# A minibinder against a Peribacillus DnaD domain protein

A tryptophan on a loop is the most distinctive residue of this site on a DnaD domain protein from Peribacillus. The rest of the site is largely helical, mixing leucines and a tyrosine with lysines and acidic side chains. The structures and binding effects described here are all computed, and nothing has been measured.

Target sequence: MNSDTENKKQELIEHLNKTTPEERFAQLSWGLKPSKSELATIQKLKDSGLPDGVVNVLIEYVLLKSDLNFPNHVAMKIGLHWIRTKVSTVEQAMEKAKKEHKRYQHWVNSKEKEKNQPQKITELDSIKGAIKAGLSDEQLGRYVRVLLS

Starting binder, 92 residues: MKSKNLEDALKILEALEKEVDKAENTYSAEEVKKKLARVLLLAMNDDWAIYLALFEASERLMYIGRGKKKIDVSPIRKVIRELKEIIEEYMQ

Backbone model:
């Protein structure tokens, strides 16, 4: 990996920090604006405390992994995970998206092949995880409001 | 280390090229969008820099295809060729 590659990555980081989530969504969606439902989900992510640049990386990942669809439950699950793991910069989100993709592929393969052991994370388990992660009272309040919305 | 993600992206592009070659004049915009999204995701999981290069090379096709159900095969073939070249050079 050379300096030209690092410069190109930095250009993307700067662009994502300056672009609104609505604009980035359209850029990835061949000019198609987000629907009312998709805008509501994007607003919830912003209200959860994620900076616009981080929301942009999340939008990028969700759209690409979902064949240019934006499923609300997928976006919210990833967003709450990133809050719990304190993702706060574009660079952190970029690395997290790579890890999230590996986790998703493992989850999908297990679900397709594993029929004897269904297991679901409850809302209570998610709240317990956020508390264990050390979220402040204010962060936890935003987390719970988004989780139960 | 050998990039499995980029090898898979090339396989998707080659399969799409074969499907486009079977078409007469136009090809499904939805299928192009799906296949391109998968190629871009594979690149992203390898290196965000190659992801940006592939995204930039795809922008003209994204503009041509805005709001259309079918896209002329010529611009699709051109983008496939460009993406393959970028990936192949990166892997060297």

The binder's helices 2 and 3 supply most of the starting interface, and several of its side chains gather around the target's tryptophan, W30. Each trial edits the best design so far, called the reference, and is compared with it. Edited positions always belong to the binder.

## Trial 1: L to F at position 41

L to F at position 41, in helix 2, is predicted to strengthen binding. The ring meets the same target residues as the leucine: Y61, L64, K65 and H101. Its broader face probably covers them better, although binder A37 loses target L64 and binder N45 loses its hydrogen bond to target H101. This design becomes the reference.

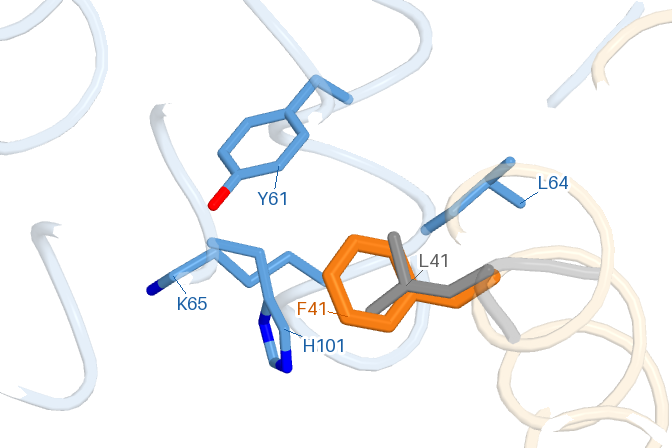
L to F at position 41 beside target Y61, L64, K65 and H101, with the old side chain gray, the new one orange and the target blue. These views use one predicted model apiece and draw its polar contacts as dashes; some don't hold up in repeat predictions, and the text doesn't count them.

## Trial 2: W to P at position 48

W to P at position 48 scores level with the reference and is not kept. The tryptophan, early in helix 3, lies against target L12, V57, E60, M94 and K98 and hydrogen-bonds to the M94 backbone. Proline reaches only target K9 and M94. A new hydrogen bond from the backbone of binder D46 to target K98 may compensate, and helices often tolerate proline near their start.

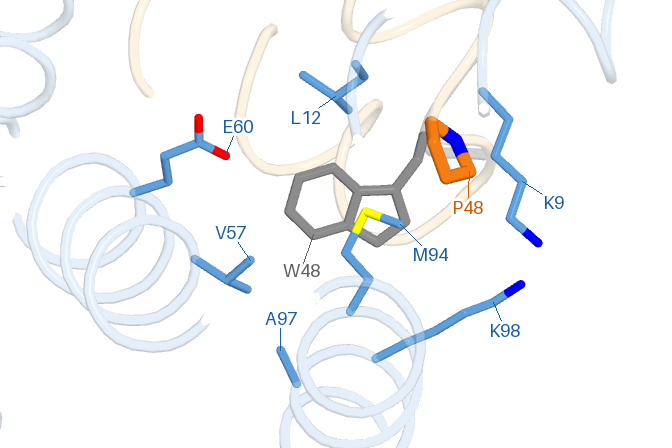
W to P at position 48, with target L12, V57, E60, M94 and K98.

## Trial 3: R to K at position 38, F to H at 55, I to T at 71

Together, R to K at position 38, F to H at 55 and I to T at 71 are predicted to weaken binding greatly. In helix 2, the salt bridge to target D67 dwindles to a graze. In helix 3, histidine only brushes target L28, where phenylalanine rested on both Q27 and L28. In strand 2, threonine lets go of target W30. The blame cannot be divided, and the reference stays.

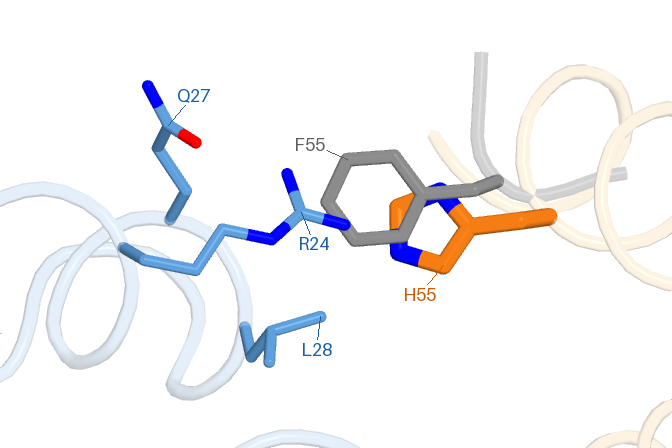
F to H at position 55, with target R24, Q27 and L28.

## Trial 4: M to L at position 44

M to L at position 44, in helix 2, scores below the reference and is dropped. Methionine touches target E60 and Y61, while leucine keeps only Y61. Binder L52 and F55 also lose target E11 and Q27, respectively. A flexible, unbranched chain seems to fit here better than a shorter, branched one.

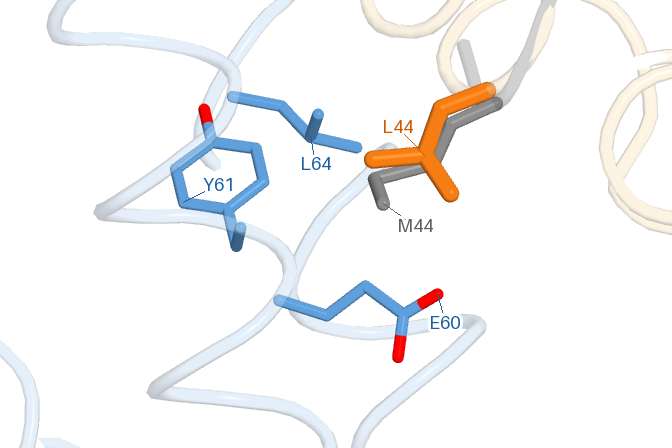
M to L at position 44, with target E60, Y61 and L64.

## Trial 5: R to A at position 38, Y to H at 51, R to F at 66

The design with R to A at position 38, Y to H at 51 and R to F at 66 scores far below the reference. Alanine cannot form the salt bridge to target D67. In helix 3, histidine preserves the tyrosine's hydrogen bond to target E60 but gives up its nonpolar contact with L12 and L64. In the binder's loop, phenylalanine meets target G31 as arginine did. The losses at 38 and 51 are plausible causes, though neither is isolated. The edits are discarded.

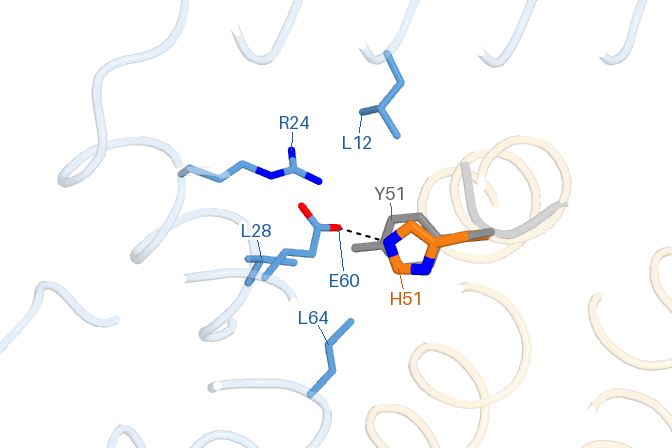
Y to H at position 51, with target L12, E60 and L64.

## Trial 6: W to Y at position 48, M to A at 62, R to A at 66

A large weakening of binding is predicted for W to Y at position 48, M to A at 62 and R to A at 66. Tyrosine retains target L12 and M94 but loses V57, E60, K98 and the backbone hydrogen bond. A62, in helix 3, still touches target W30 with a much smaller side chain, while A66 leaves target G31 and only skims W30. Since proline is tolerated at 48, thinner cover around the target's loop may matter more, alone or in combination. None of these edits is kept.

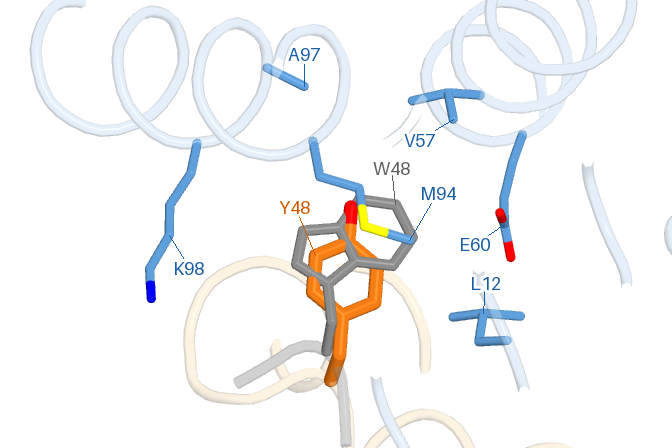
W to Y at position 48, with target L12, V57, E60, M94 and K98.

## Trial 7: N to K at position 45, A to G at 49, E to Q at 56

N to K at position 45, A to G at 49 and E to Q at 56 score above the reference as a set. At the end of helix 2, lysine trades contact with target H101 for hydrogen bonds to the backbone of A97 and K98. In helix 3, glycine loosens the alanine's contact with target T5 and K8.

Binder E56 formed a salt bridge with target K8 but sat near the like charge of E11. Neutral glutamine hydrogen-bonds to both, so relief of repulsion is a possible source of the gain. All three edits enter the new reference.

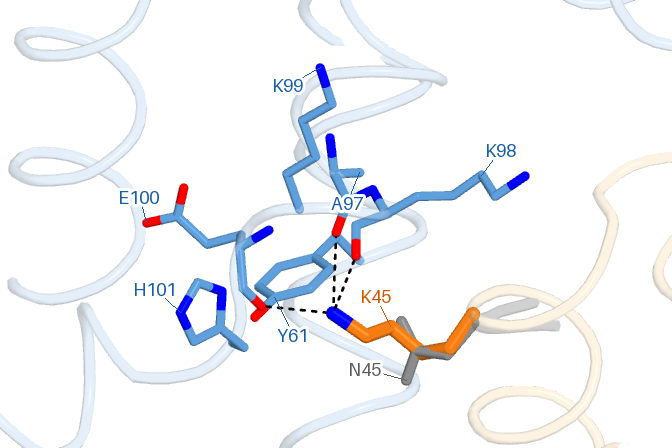
N to K at position 45, with target A97, K98 and H101.

## Trial 8: R to S at position 66

R to S at position 66 leaves predicted binding about the same. Arginine lies against target W30 and G31, whereas serine hydrogen-bonds to the W30 backbone, and binder L36 gains contact with that tryptophan. A long, charged side chain appears unnecessary in this loop. The reference keeps R66.

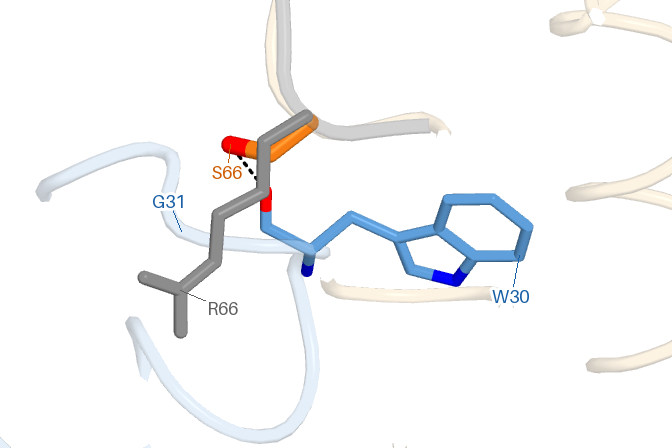
R to S at position 66, with target W30 and G31.

## Trial 9: K to M at position 33, R to K at 38, F to Y at 55

Combining K to M at position 33, R to K at 38 and F to Y at 55 is predicted to weaken binding. In helix 2, methionine keeps target L68 but loses W30, and K38 this time maintains the salt bridge to D67. Tyrosine holds target L28 and adds W30. Binder V32, L61 and I71 all leave that tryptophan, while binder Y63 joins it. This rearrangement may be the cost, but no single edit can be blamed, and the set is dropped.

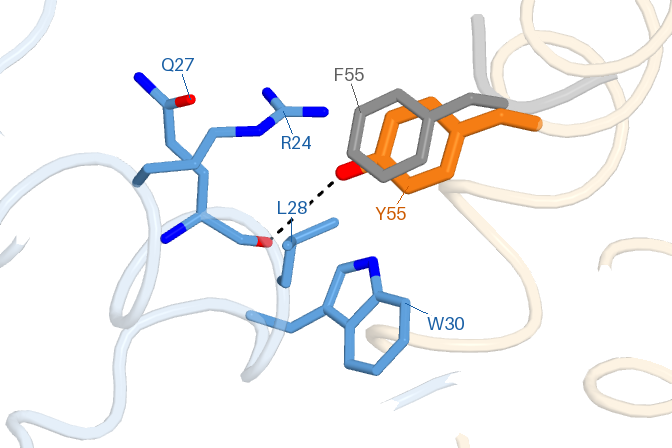
F to Y at position 55, with target L28 and W30.

## Trial 10: W to Y at position 48

On its own, W to Y at position 48 scores about even with the reference. The smaller ring keeps target L12, M94 and K98, losing K9, V57, E60 and the backbone hydrogen bond, while binder Y51 gains a hydrogen bond to target R24. This suggests that the fall in trial 6 involves the alanines, although the reference has changed since then. W48 stays.

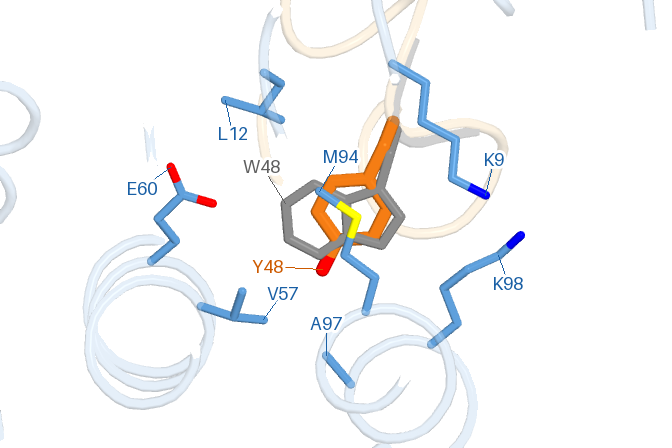
W to Y at position 48, with target K9, L12, V57, M94 and K98.

## Trial 11: K to N at position 45

Reverting K to N at position 45 makes no clear difference to predicted binding. The hydrogen bonds to the backbone of target A97 and K98 disappear, and both N45 and binder F41 regain target H101. The gain in trial 7 therefore probably comes from G49, Q56 or both. The reference retains K45.

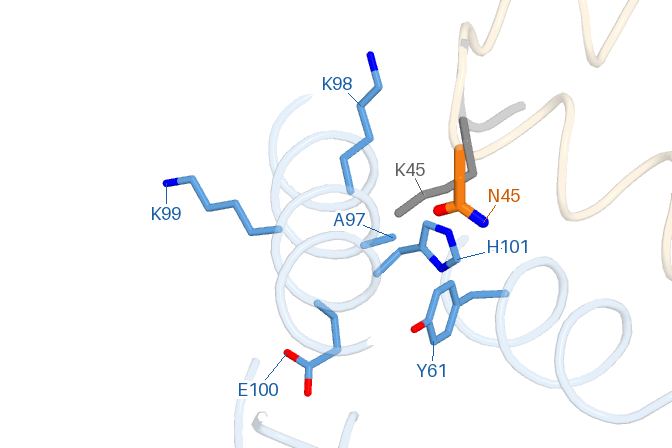
K to N at position 45, with target A97, K98 and H101.

## Trial 12: F to K at position 41, Y to N at 51, Q to D at 56

With F to K at position 41, Y to N at 51 and Q to D at 56, the design scores far below the reference and is set aside. The prediction finds no reliable placement for the binder, so new contacts cannot be described. Both rings that covered target L64 are gone, and the new charges could clash with target K65 and E11. Any of these changes might contribute.

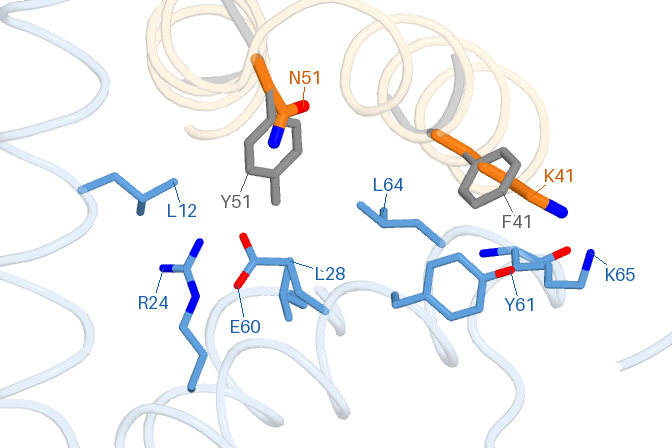
Y to N at position 51 and F to K at 41, laid onto the earlier design's pose, with target L12, E60, Y61, L64 and K65.

## Trial 13: I to V at position 71

I to V at position 71 scores on a par with the reference. The shorter side chain no longer reliably reaches target W30, so this contact from strand 2 appears dispensable on its own. Isoleucine stays.

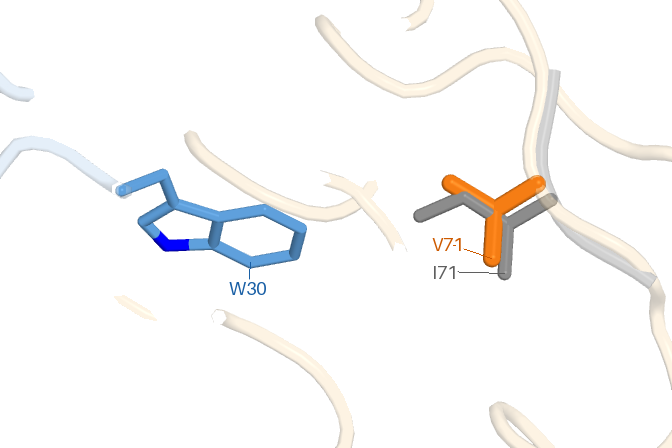
I to V at position 71, with target W30.

## Trial 14: V to L at position 32

Predicted binding is little changed by V to L at position 32, in helix 2. Both side chains touch target W30, but with leucine present, binder L61 loses its contact there. The added bulk may simply exchange one contact for another, and the edit is not kept.

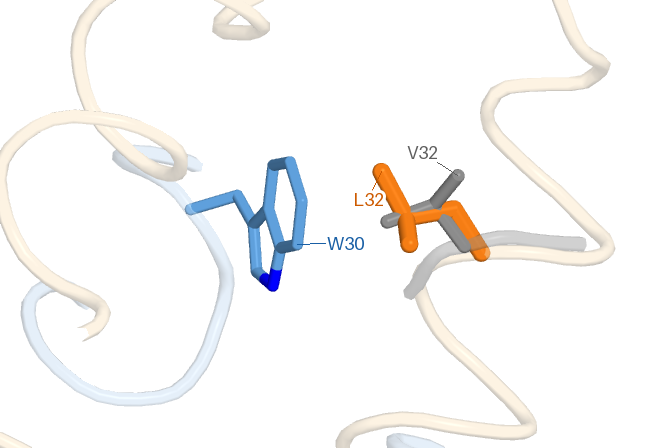
V to L at position 32, with target W30.

## Trial 15: Y to M at position 51

Y to M at position 51 scores much like the reference, which stays. Methionine still lies against target E60 and L64, but loses L12 and the hydrogen bond to E60. Elsewhere, binder L36, I50 and F55 gain contact with target W30, T5 and Q27, respectively. Set beside the histidine of trial 5, this hints that covering L64 matters more than the hydrogen bond.

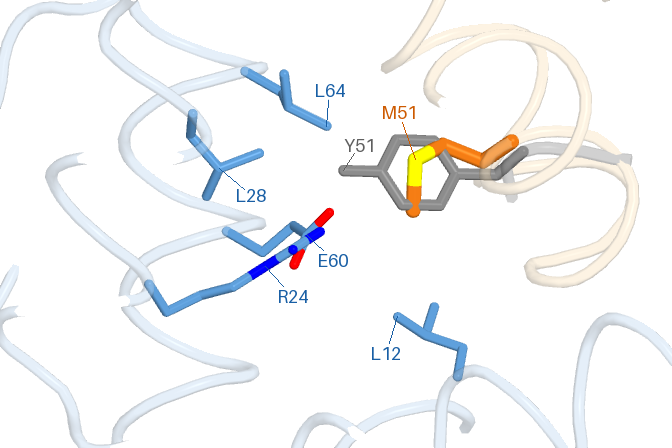
Y to M at position 51, with target L12, E60 and L64.

## The best design

The best design is that of trial 7, carrying L to F at position 41, N to K at 45, A to G at 49 and E to Q at 56. It scores far above the start, and its interface is predicted with confidence.

Final sequence: MKSKNLEDALKILEALEKEVDKAENTYSAEEVKKKLARVLFLAMKDDWGIYLALFQASERLMYIGRGKKKIDVSPIRKVIRELKEIIEEYMQ

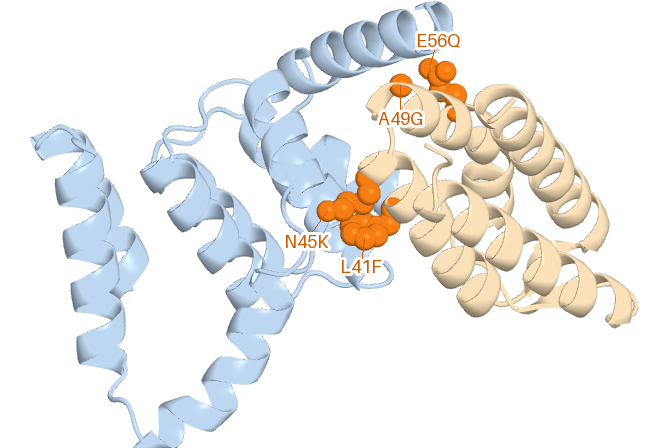
The final complex, with the target pale blue, the binder pale orange and the side chains that differ from the start as orange spheres.

## What this target wants

The predictions favor nonpolar cover for target Y61 and L64. At binder position 41, phenylalanine is preferred to leucine, and at 44, methionine is. Position 51 accepts tyrosine or methionine. Near target K8 and E11, neutral Q56 looks suitable, though its benefit is not separated from that of G49.

Around target W30, the predictions favor keeping the group of binder K33, L61 and M62, with F55 on nearby target L28 and R38 paired with target D67. This is less certain, because the edits at 33, 38, 55 and 62 all come in combinations, and L61 is never edited. Positions 32, 45, 48, 66 and 71 tolerate the single edits tried, even the richly connected W48.

The changes to avoid are leucine at 44 and, more tentatively, combinations that put polar side chains over target L64, reintroduce an acid beside target E11, or strip several contacts from around W30 at once.